Interviewer: The target is the Listeria grayi fluoroquinolones export ATP-binding protein Rv2688c/MT2762, possibly one domain of it: MDPVNAEILKALIFDMKKQGSTIIFSSHRMENVEELCDAVLMLKNGKTVLYGATEEIKNSFPRAKIKLESTHSLEELSALQAVVSAEKSKGYTILTLNSQNDAPAVFDYVIKDGFIPTFTLEAPTLEEIFRWKVGEKDG

The starting binder is a nanobody: DVQLVESGGGVVQPGGSLRLSCVASGYTVSNYDMGWYRQAPGKEREKVAHISPGGSTYYADSAKGRFTISRDESKNTVYLQMNSLRPEDTAAYYCRAVNTFVGLDYWGQGTLVTVSS

Where do they meet?

Designer: Numbering each chain sequentially, without an antibody scheme, the binder covers the target's V84 to E87 strand, a helix bearing E75 and S78, and a hydrophobic patch around F61, P124 and W132. All structures and binding effects here are computed, not measured, and may be mistaken.

Interviewer: Binder D33 in CDR1 contacts target V84 and hydrogen-bonds to S85, while N99 in CDR3 rests on target W132. Suppose D33H+N99V were introduced. What would happen to binding?

Designer: It would likely improve, making this the current lead. H33 lies against target V84 and T96, while V99 only grazes W132. The histidine ring may cover the strand better, but neither substitution can be credited alone.

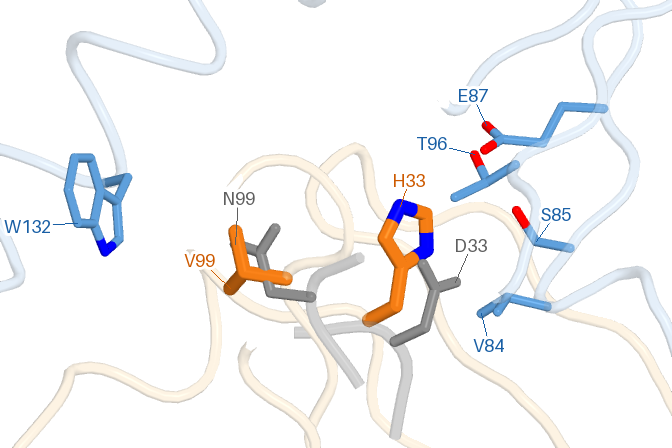
D33H+N99V, with old side chains gray, new ones orange, and target V84, S85, T96 and W132 blue. Here and below, any dashes link polar atoms that lie close in one sampled model; the discussion ignores those that don't recur across predictions.

Interviewer: V102 in CDR3 contacts target F61 and W132. Would you expect V102P to help engagement?

Designer: No, it should hinder it severely. No reliable bound arrangement emerges, possibly because proline restricts the loop's backbone.

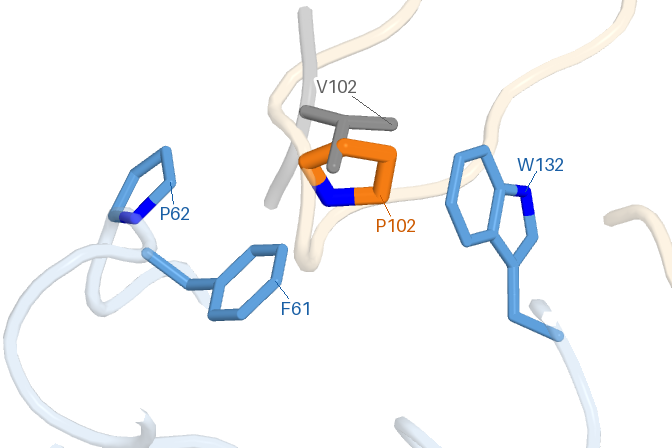
V102P beside target F61, P62 and W132.

Interviewer: S52 in CDR2 hydrogen-bonds to target E87. Changing it along with that same valine gives S52Y+V102L. The predicted consequence?

Designer: Decline, and a steep one. The binder's placement is uncertain, so lost hydrogen bonding and crowding are only guesses.

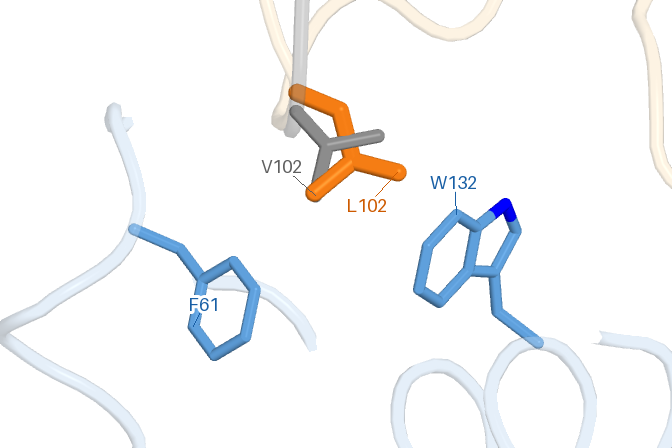
V102L beside target F61 and W132.

Interviewer: S30 in CDR1 brushes target R131, and binder V102 still meets the aromatic pair. What would S30R+V102F do?

Designer: Binding would probably weaken. R30 finds no stable partner, while F102 keeps target F61 and W132. Binder Y27, N31 and F101 each lose some packing, suggesting that the larger residues disturb their neighbours.

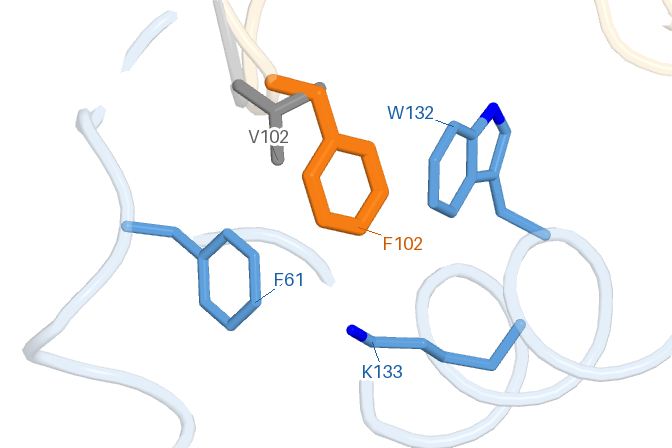
V102F beside target F61, W132 and K133.

Interviewer: Binder H33 covers target V84 and T96, and F101 in CDR3 nestles among target F61, P124, E128, I129 and W132. Should H33N+F101L help?

Designer: No, it should hinder engagement greatly. N33 keeps target V84 and bonds to S85 but loses T96, and L101 loses target E128. Both smaller side chains may fill their sites less well.

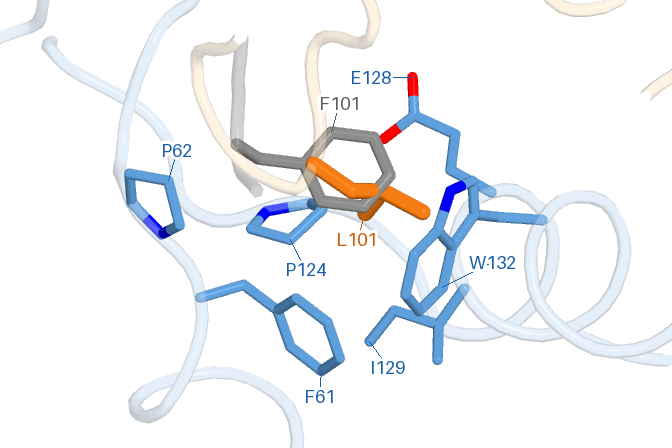
F101L among target F61, P124, E128, I129 and W132.

Interviewer: At that same histidine, how would you sum up H33Y?

Designer: A large predicted decline, with no dependable binding geometry. Tyrosine may be too bulky to sit comfortably against the strand.

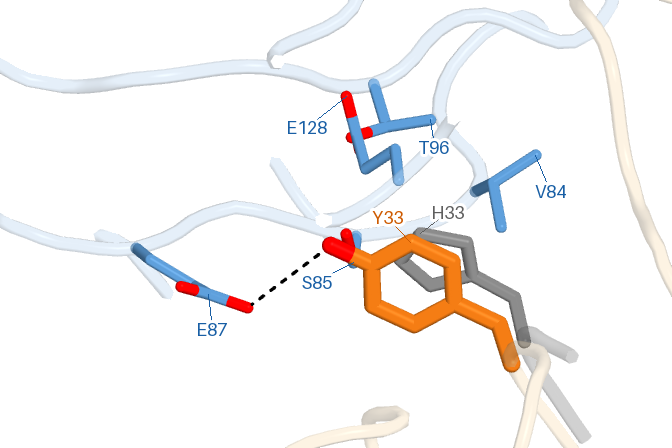
H33Y beside target V84, S85, E87 and T96.

Interviewer: G26 in CDR1 skims target G135, E136 and K137. Suppose G26Y were introduced?

Designer: Probably little change at all, so the current lead stays. Y26 only grazes target G135 and K137, apparently giving its ring little to bury against.

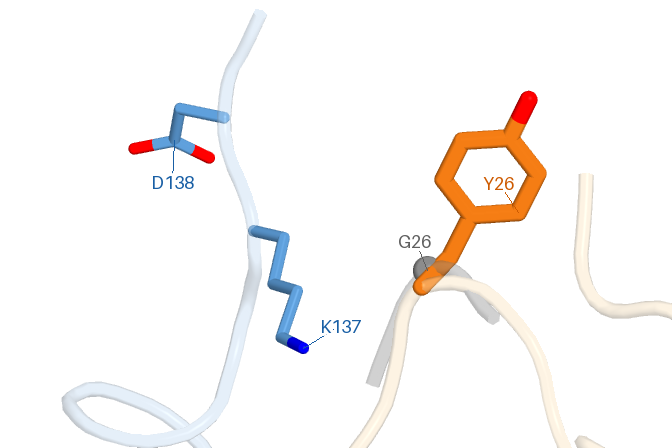
G26Y near target K137 and D138.

Interviewer: Back to binder V102, against target F61 and W132. Would you expect V102A to help?

Designer: Yes, it should, and this mutant becomes the current lead. A102 keeps only target W132, but binder T100 gains target A64, and H33 hydrogen-bonds to target T96. A small side chain may let the loop settle, consistent with the setbacks involving rigid proline and larger residues.

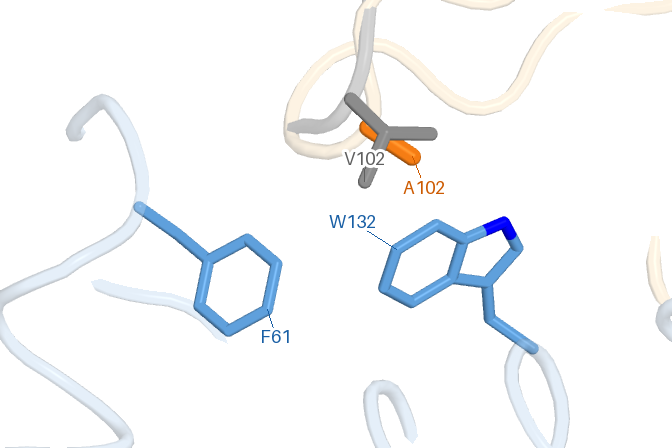
V102A beside target F61 and W132.

Interviewer: Y58 in CDR2 leans on target E75 and S78, and V98 in CDR3 on target V84. Your brief verdict on Y58L+V98Y?

Designer: A sharp predicted decline. L58 meets target L74, E75 and A86, while Y98 keeps target V84 and adds packing and a hydrogen bond at target N98. These contacts don't explain the loss.

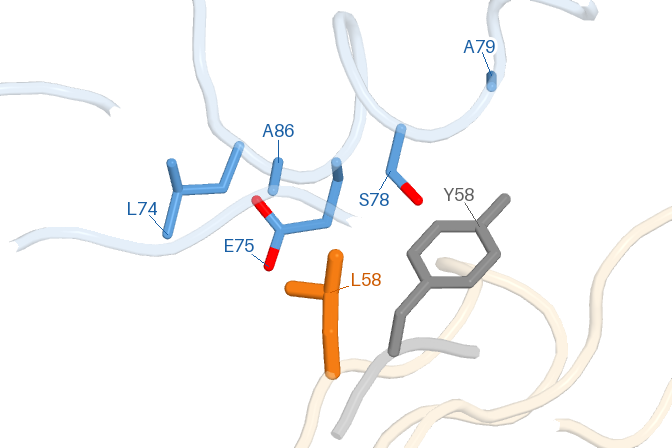
Y58L near target L74, E75, S78 and A86.

Interviewer: Binder F101 occupies the patch around target F61, I129 and W132. What would happen with F101D?

Designer: Binding would probably weaken. D101 touches target A64 and W132 and forms a salt bridge with K65, but sits near negatively charged E128. Repulsion and lost hydrophobic contact plausibly outweigh the bridge.

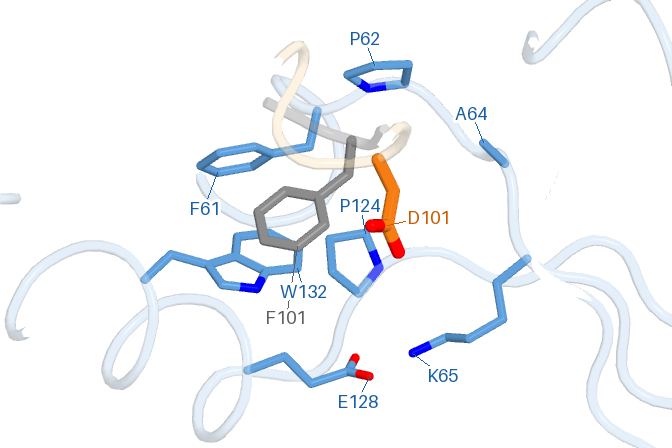
F101D among target F61, A64, K65, E128 and W132.

Interviewer: Binder Y58 still rests on target E75 and S78. Would Y58N aid engagement?

Designer: Yes, it should, and it joins the current lead. N58 keeps target S78 and hydrogen-bonds to the backbone of A86. A short amide seems suited to that strand's exposed backbone.

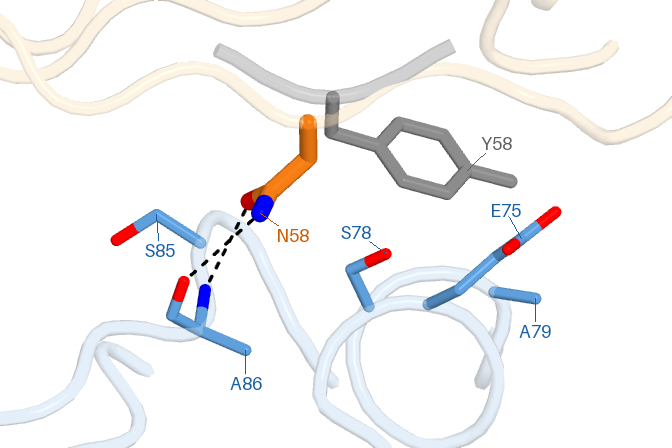
Y58N near target E75, S78 and A86.

Interviewer: N31 in CDR1 contacts target R131 and hydrogen-bonds to its backbone, while G103 in CDR3 has no regular partner. The effect of N31V+G103E?

Designer: Negligible, by prediction, so neither is kept. V31 lies against target R131 and W132, and E103 just reaches target P62. New packing may offset the lost bond, or the substitutions may cancel.

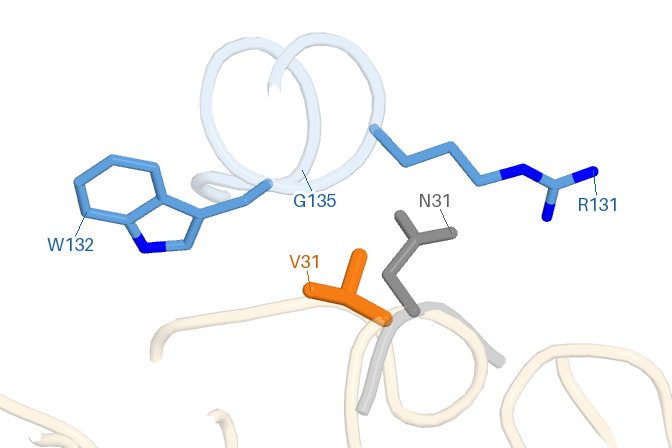
N31V beside target R131, W132 and G135.

Interviewer: G54 in CDR2 brushes target R131, and binder F101 remains in its hydrophobic patch. Suppose G54R+F101N were introduced?

Designer: Binding would likely weaken. R54 forms a salt bridge with target E87 and a hydrogen bond with S89. N101 bonds to the backbone of target A64 and keeps P124 and W132, but loses F61, E128 and I129. Polar gains again seem not to replace the ring.

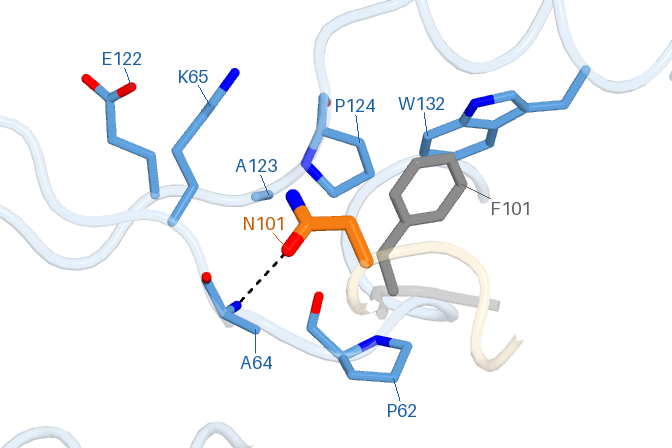
F101N among target A64, K65, P124 and W132.

Interviewer: T28 in CDR1 shares a backbone hydrogen bond with target G135. Binder H33 now bonds to target S85 while covering V84 and T96. Would T28A+H33Y help?

Designer: No, it should hinder engagement. A28 has no lasting contact, and Y33 touches target V84, S85 and T96 without the hydrogen bond. Tyrosine is the likelier cause, given its earlier result alone.

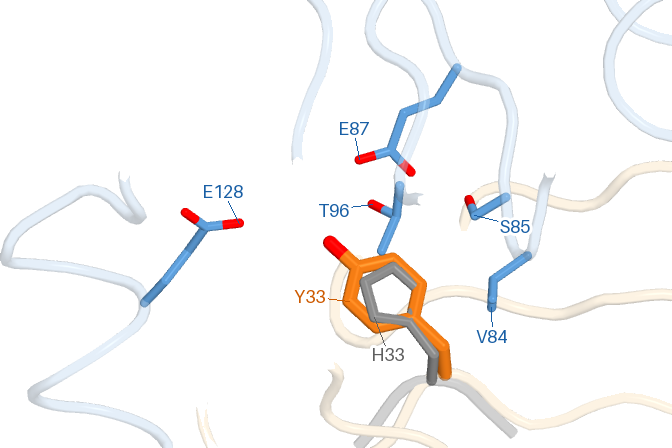
H33Y beside target V84, S85 and T96.

Interviewer: Binder T28 and N31 bond to the target backbone at G135 and R131, respectively. Describe T28A+N31V.

Designer: Improvement, as modelled, and it becomes the current lead. A28 retains the backbone bond, which needs no threonine side chain. V31 spans target R131, W132 and G135, and binder P53 gains target R131. Nonpolar packing on this helix may help, though neither substitution appears alone and their earlier pairings bring no gain.

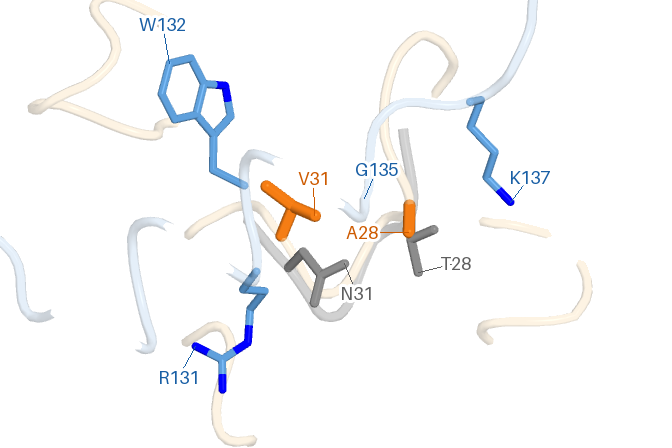
T28A+N31V near target R131, W132, G135 and K137.

Interviewer: Which design is best overall?

Designer: The one carrying T28A+N31V+D33H+Y58N+N99V+V102A, which has a confidently modelled interface and is predicted to bind far better than the start: DVQLVESGGGVVQPGGSLRLSCVASGYAVSVYHMGWYRQAPGKEREKVAHISPGGSTNYADSAKGRFTISRDESKNTVYLQMNSLRPEDTAAYYCRAVVTFAGLDYWGQGTLVTVSS

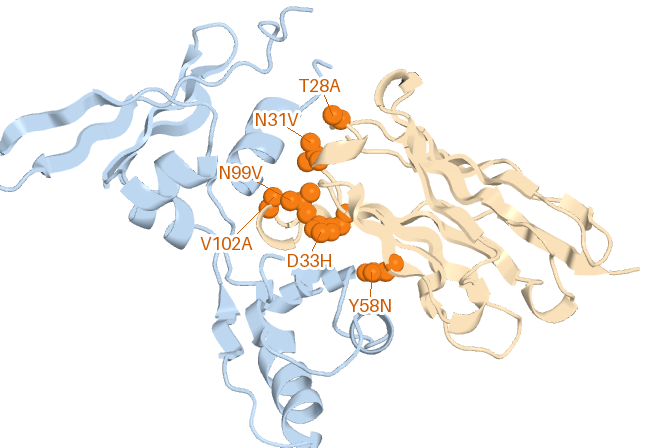
The final complex, with the target pale blue, the binder pale orange and the changed side chains as orange spheres.

Interviewer: What does this target want from a binder?

Designer: The predictions favor phenylalanine at binder position 101, in the patch around target W132, with a small alanine at 102. Along the target strand they favor histidine at 33 and asparagine at 58, and against the W132 helix, valine at 31 together with alanine at 28. Retained polar contacts complete the interface: binder K47 and H50 to the target backbone, S52 and S56 to target E87, K64 to target E75, and R96 to target N98.

They argue against polar replacements at 101, proline at 102, tyrosine at 33 and, on evidence from paired substitutions only, extra bulk at 102. New salt bridges appear to be a poor trade for the aromatic ring at 101.